# Substitutions in a nanobody against HPr

The target is the phosphocarrier protein HPr from Planctomycetota.

Target sequence: MPDDLEQAQREVVITNRQGLHARPVMKFVDLAMQYPCEVSVINGQQRADGKSPMEMMLLVGVPGTRLTLHARGERAAAALEALAQLIDSKFGED

Starting nanobody, numbered sequentially along the chain: QVQLVESGGGLVQAGGSLRLSCAASGSISSFIVMGWYRQAPGKQRELVAAILSDGKPFYADSVKGRFTLSRDNAKNTVYLQMNSLKPEDTAVYYCNVMDYEQYWGQGTQVTVSS

Structure prediction before any mutation:
């Protein structure tokens, strides 16, 4: 059976100067879509589906914003490691 | 280049109302997100209300039913009508417009006293 009970959680910080504008959001969503698990991004009381560009853009993530990445399902830990690496590399900006 | 001019903040007693305005200069006819975010001392900036390019509005749960977002596309202006204000609404309110770049206003202080 698939590991649909796998969960992972990771805290990251937005450090690219433009924050979570359209280009980083699309990179995040495209990467998240490569994984079968559910991906959520949390900013305090705001929660976004990490596979939804619209919900991700509403987070806005200014530089210095701390986010919690959460994943549930098959390859959840691998998905979060890849997504955290994208964020840590400043989405290839800066 | 887009510049955002916010107005309408101030001091109001709990239960009162304020109307915020954000006028954008420059071309924003193809924005992705336009709306209001707020930041209280010691907290991260959070969504208050926003409208997407398709016209769909989104509200934070904490303001739903009390705040109303509206937009005048001809004037590139969004408005936030804030009713039934509570002390926990106290924050600096920022206008945001996102195209492929992200633009912020300087912020307007809203203070709600009990």
């Amino acid at each position: 059976m698939p590991d649909d009970l796998e969960q992972a959680q990771r805290e990251v910080v937005i450090t690219n100067r433009q924050g979570l504008h359209a280009r980083p959001v699309m990179k995040f969503v495209d990467l998240a879509m490569q994984y079968p698990c559910e991906v959520s991004v949390i900013n305090g009381q705001q929660r976004a589906d990490g596979k939804s560009p619209m919900e991700m853009m509403l987070l806005v993530g200014v530089p210095g914003t701390r986010l919690t990445l959460h994943a549930r399902g098959e390859r959840a830990a691998a998905a979060l490691e890849a997504l955290a690496q994208l964020i840590d590399s400043k989405f290839g900006e800066d | 280049q887009v510049q955002l001019v916010e107005s309408g903040g101030g001091l109001v007693q709990a239960g009162g109302s304020l109307r915020l305005s954000c006028a954008a200069s420059g071309s924003i006819s193809s924005f992705i997100v336009m709306g209001w975010y707020r930041q209280a001392p010691g907290k991260q900036r959070e969504l208050v209300a926003a409208i997407l390019s398709d016209g769909k509005p989104f509200y934070a749960d904490s303001v739903k039913g009390r705040f109303t977002l509206s937009r005048d596309n001809a004037k590139n202006t969004v408005y936030l009508q804030m009713n039934s204000l509570k002390p926990e609404d106290t924050a600096v309110y920022y206008c945001n417009v996102m195209d492929y770049e992200q633009y912020w206003g300087q912020g307007t202080q809203v203070t709600v006293s009990s």

Every structure and outcome here reflects a computed view of the interface, not a lab measurement.

## CDR1 and CDR3 at the target's Ala22 and Met57

Predicted binding by the Ile32Pro/Met34Ser/Asp99Gly variant surpasses that of the starting design. In CDR3, Asp99 only grazes target Ala22, whereas Gly99 forms a backbone-to-backbone hydrogen bond with it, perhaps thanks to glycine's flexibility. In CDR1, Pro32 touches target Met57 more lightly than Ile32, and position 34 makes no lasting contact either way. Binder Met98 gains target Val60, while binder Tyr37 stops packing against target Leu58. No single substitution can take the credit, and all three enter the running best.

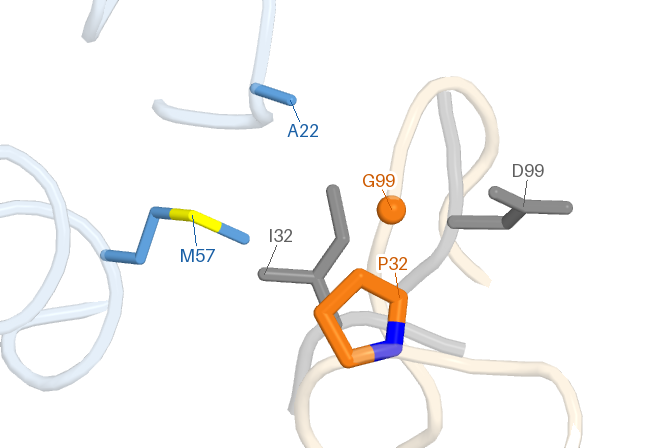
Ile32Pro and Asp99Gly near target Ala22 and Met57, with old side chains gray, new ones orange and target residues blue. Here and below, any dashes link polar atoms that lie close in one sampled model; the description keeps to bonds found in a majority of the models.

The binder bearing Met98Leu is predicted to stick far worse than the running best. Methionine lies against target His21, Met57 and Val60, while leucine keeps only the first two. Its shorter, branched shape may fit this spot poorly.

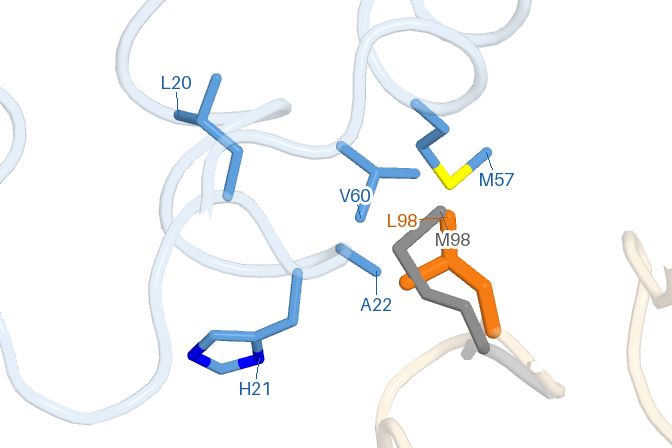
Met98Leu among target Leu20, His21, Ala22, Met57 and Val60.

In the model, Tyr100Arg appears to compromise binding severely. Tyr100 hydrogen-bonds to target His21 through its own backbone, but the arginine variant cannot be placed reliably, so there are no new contacts to explain the drop.

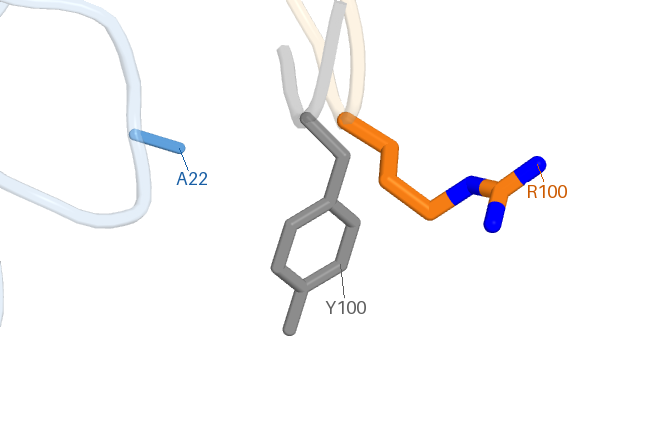
Tyr100Arg laid onto the earlier design's pose, beside target Ala22.

With Gln102Leu, the computed interface is likely much worse than that of the running best. Gln102, in CDR3, hydrogen-bonds to the backbone of target Gln18. Leucine merely brushes target Gln18 and His21, apparently giving up the bond for little packing in return.

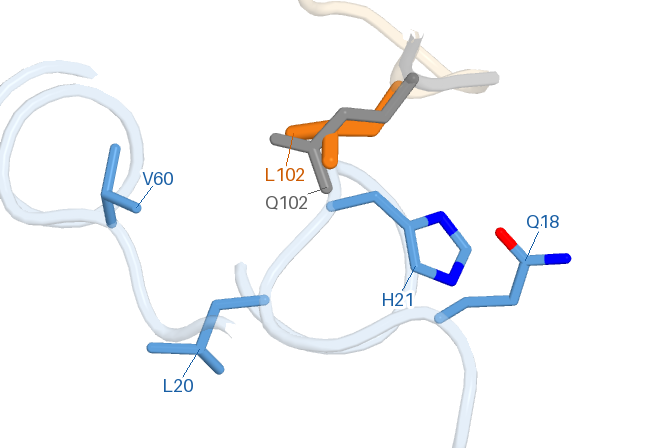
Gln102Leu near target Gln18, Leu20, His21 and Val60.

Modelled binding by the Phe58Thr/Met98Ile/Tyr100Phe variant trails that of the running best. Thr58, in CDR2, still meets target Leu58, now joined by binder Leu52, and Phe100 keeps the backbone bond to target His21. Ile98 holds target Met57 but loses His21 and Val60, and binder Arg45 loses its backbone bond to target Asn43. Either loss could contribute.

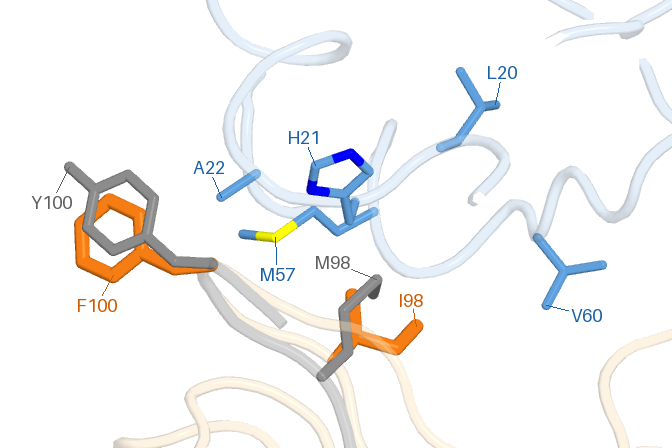
Met98Ile and Tyr100Phe with target His21, Ala22, Met57 and Val60.

The binder carrying Pro32Met/Tyr100Phe/Gln102Phe is expected to hold the target less well than the running best. Packing grows: Met32 settles against target Met57, and Phe102 against Leu20, His21 and Met57. However, the hydrogen bonds from binder positions 45, 99, 100 and 102 disappear, and binder Met98 leaves target His21. Added bulk seems a poor trade for those bonds.

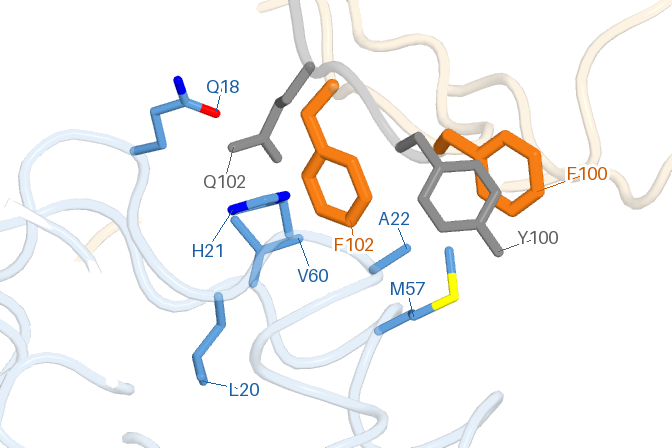
Gln102Phe and Tyr100Phe near target Gln18, Leu20, His21, Ala22 and Met57.

## CDR3 around the target's Gln18, Leu20 and His21

According to the prediction, Met98Asn appears to boost binding. Asparagine keeps methionine's contacts with target His21 and Met57, drops Val60, and adds hydrogen bonds to the backbones of target Leu20 and Met57. Its small amide plausibly bridges the target's loop and helix, which a hydrocarbon side chain cannot do by hydrogen bonding. Binder Val33 also gains target Leu58, and binder Arg45 takes over from Trp104 against target Val60. Asn98 is carried forward.

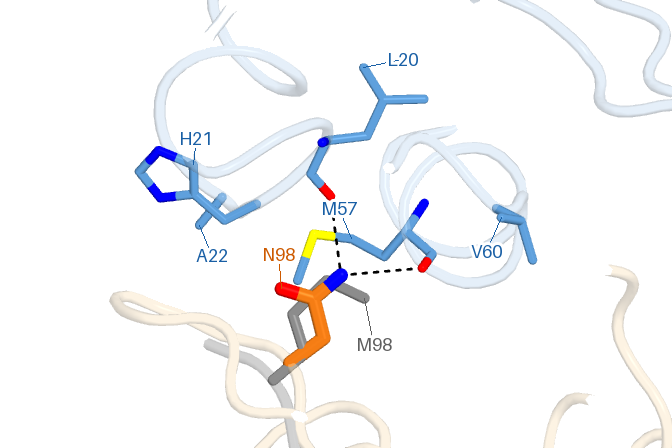
Met98Asn among target Leu20, His21, Ala22, Met57 and Val60.

The modelled interface for Glu101Gly is likely worse than that of the running best. Both residues only skim target Gln18 and His21, yet neighboring binder Tyr100 loses its backbone bond to His21. Glycine here may leave the loop too loose.

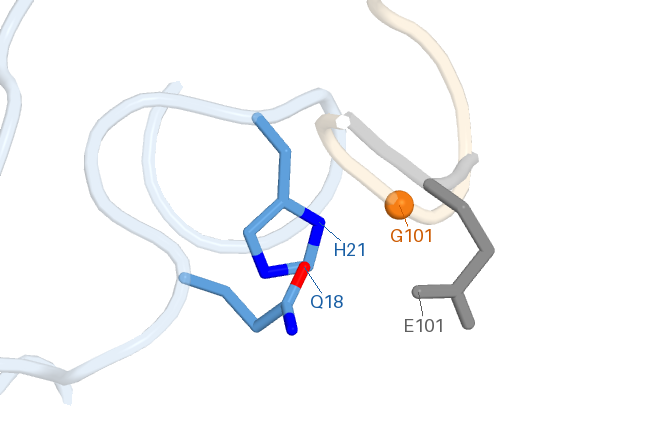
Glu101Gly beside target Gln18 and His21.

Predicted binding by the Gln102Ile variant exceeds that of the running best. Isoleucine exchanges the hydrogen bond to target Gln18 for packing against Gln18 and His21. Binder Trp104 regains target Val60 as binder Arg45 shifts to target Val62. Leucine made only glancing contact here, so branching may matter, though that trial had Met98 rather than Asn98. Ile102 joins the running best.

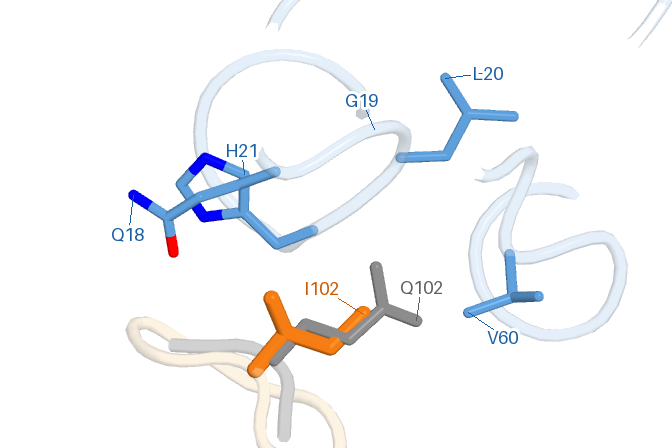
Gln102Ile with target Gln18, Gly19, Leu20, His21 and Val60.

The binder bearing Asn98Leu is predicted to stick much worse than the running best. No dependable placement emerges. Leucine is close to asparagine in size but cannot make its bonds to target Leu20 and Met57, which suggests that the amide matters.

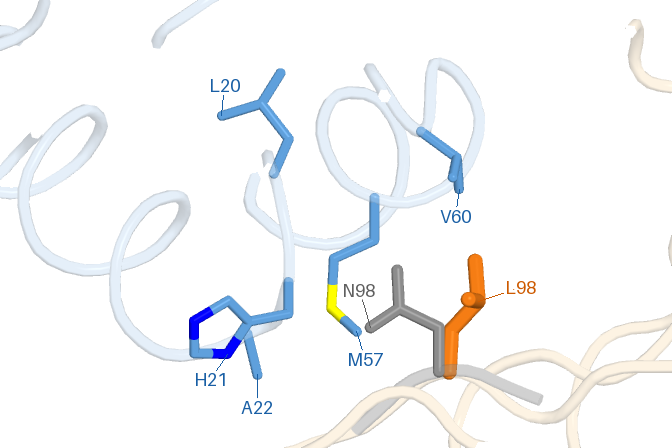
Asn98Leu with target Leu20, His21, Ala22, Met57 and Val60.

As computed, Pro32Asp/Asn98Leu/Gly99Pro appears to weaken binding greatly. In the running best, Pro32 rests against target Met54 and Met57, Asn98 bonds to target Leu20 and Met57, and Gly99 to target Ala22. The variant's position on the target is uncertain. Since Asn98Leu alone causes a large drop, this says little about the other two substitutions.

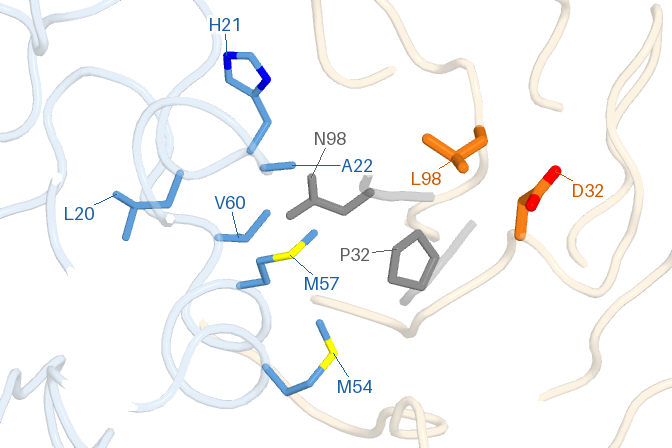
Asn98Leu and Pro32Asp laid onto the earlier design's pose, near target Leu20, His21, Met54 and Met57.

For Val33Tyr/Asn98His/Tyr100Leu, the predicted interface is likely far poorer than that of the running best. Tyr33 adds target Met54 to valine's contact with Met57, and Leu100 keeps the backbone bond to target His21. His98 retains only packing against target Met57, without either of asparagine's hydrogen bonds. That is a plausible cause, but binder Pro32, Arg45 and Leu47 also lose packing against target Met54, Val62 and Gln46, respectively.

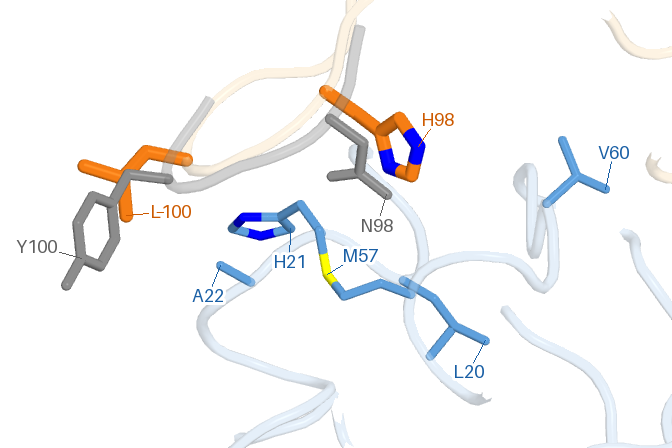
Asn98His and Tyr100Leu near target Leu20, His21, Ala22 and Met57.

## Binder position 100, and CDR2 at the target's Leu58

Computed binding by the Tyr100Leu variant resembles that of the running best. The bond to target His21 survives, as it uses the binder's backbone, although binder Pro32 slips off target Met54. Leu100 alone therefore seems unlikely to explain the previous drop. Tyr100 stays.

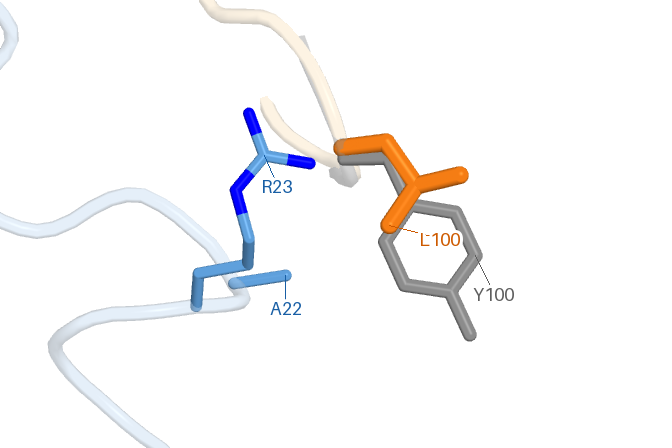
Tyr100Leu beside target Ala22 and Arg23.

The binder bearing Phe58Tyr is expected to stick about as well as the running best. Either ring lies against target Leu58, the hydroxyl finds no new partner, and binder Pro32 again loses target Met54. Phe58 is retained.

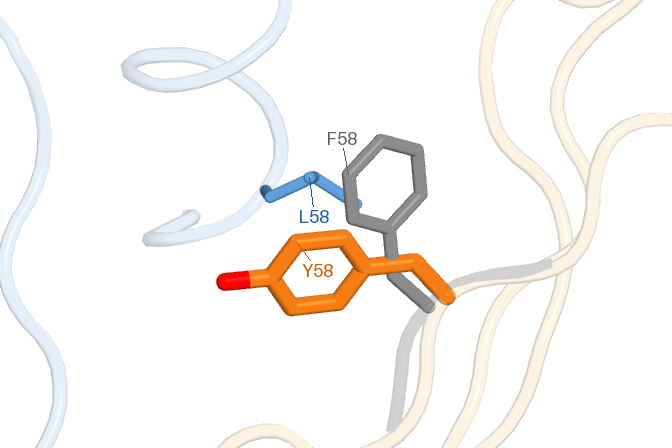
Binder Phe58Tyr beside target Leu58.

In the model, Tyr100Asp appears to be neutral. The backbone bond to target His21 persists despite the smaller, charged side chain. Binder Ile102 gains a backbone bond to target Gln18 with no evident benefit, and the substitution is not kept.

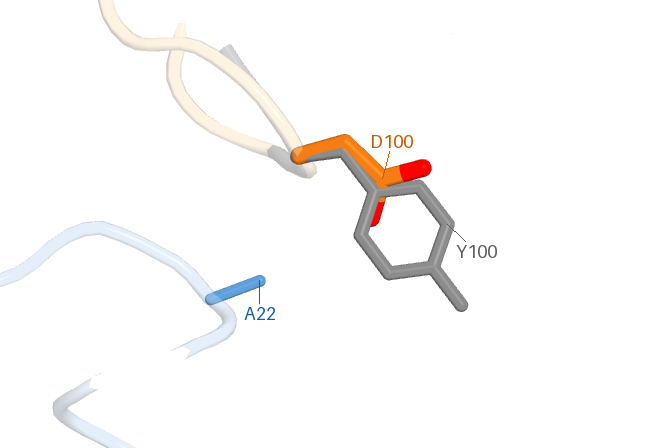
Tyr100Asp beside target Ala22.

With Ala50Tyr, the computed interface is likely far worse than that of the running best. Ala50, in CDR2, hardly reaches target Leu58, while tyrosine packs against it. Meanwhile, binder Arg45 loses its bond to target Asn43, binder Pro32 loses target Met54, and binder Leu47 swaps packing for a backbone bond at target Gln46. The large ring may push the surfaces out of alignment.

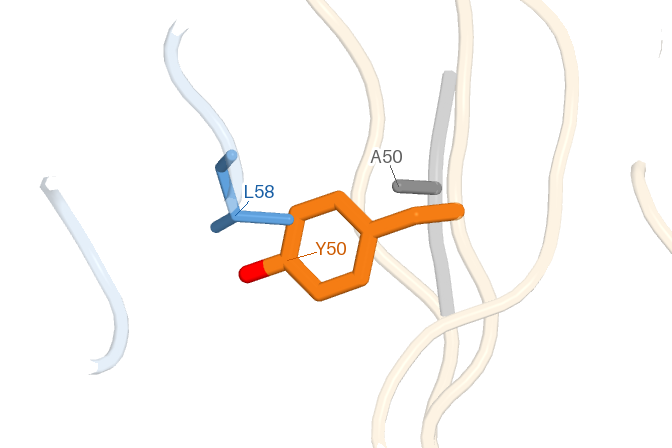
Ala50Tyr beside target Leu58.

Predicted binding by the Tyr100Trp variant roughly matches that of the running best. Tryptophan keeps the backbone bond to target His21 and adds packing against target Ala22 and Arg23, while binder Leu47 makes the same swap at target Gln46. The extra contact brings no clear gain, so Tyr100 remains. Repulsion from nearby target Arg23 might explain the earlier Tyr100Arg result, although that trial used a different background.

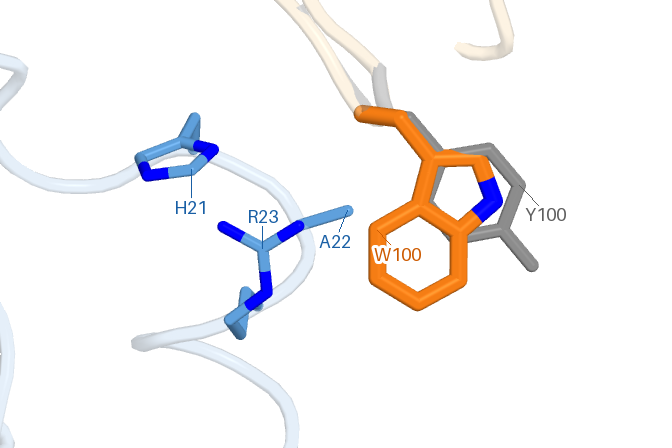
Tyr100Trp with target His21, Ala22 and Arg23.

The binder carrying Phe58Glu/Gly99Asn/Tyr100Glu is modelled as sticking worse than the running best. The three positions keep their respective contacts with target Leu58, Ala22 and His21, and binder Leu52 gains target Leu58, so the contacts do not explain the decline. A charge against leucine or a less flexible position 99 could be responsible.

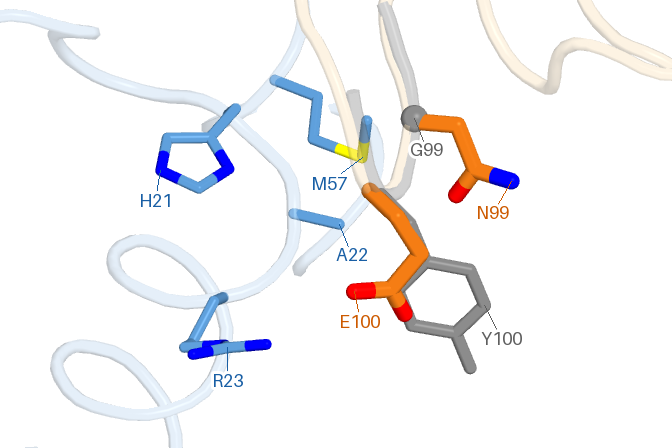
Tyr100Glu and Gly99Asn near target His21, Ala22, Arg23 and Met57.

## The whole interface

The best design overall carries Ile32Pro/Met34Ser/Met98Asn/Asp99Gly/Gln102Ile. It is predicted to bind far better than the starting nanobody, with a confidently modelled interface.

Final sequence: QVQLVESGGGLVQAGGSLRLSCAASGSISSFPVSGWYRQAPGKQRELVAAILSDGKPFYADSVKGRFTLSRDNAKNTVYLQMNSLKPEDTAVYYCNVNGYEIYWGQGTQVTVSS

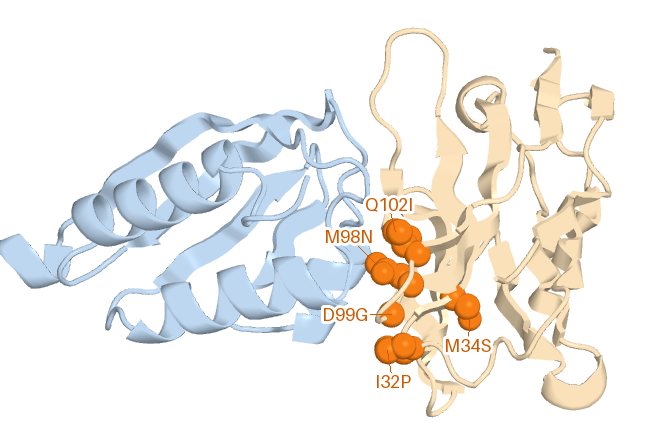
The final complex, with the target pale blue, the binder pale orange and side chains that differ from the start as orange spheres.

The predictions favor a CDR3 held by hydrogen bonds that involve backbone atoms. Binder position 98 does best with asparagine's small amide, linking target Leu20 and Met57. Gly99 bonds to target Ala22, though its contribution is never isolated. Position 100 reaches target His21 through its backbone and accepts tyrosine, leucine, aspartate or tryptophan. Alongside Asn98, position 102 favors isoleucine against target Gln18 and His21.

Around that loop, the modelled binder covers a hydrophobic patch: compact Pro32 and Val33 at target Met54 and Met57, phenylalanine or tyrosine at position 58 against target Leu58, and framework aromatics Tyr37 and Trp104 across target Leu58, Val60 and Val62. Binder Gln44 and Arg45 add hydrogen bonds to target Asn43, although no trial varies these framework positions.

The predictions argue against leucine at binder position 98, glycine at 101 and tyrosine's bulk at 50, as well as arginine at 100 and leucine at 102, both tried only with Met98. Extra packing tends to be a poor bargain when it costs hydrogen bonds elsewhere in the interface.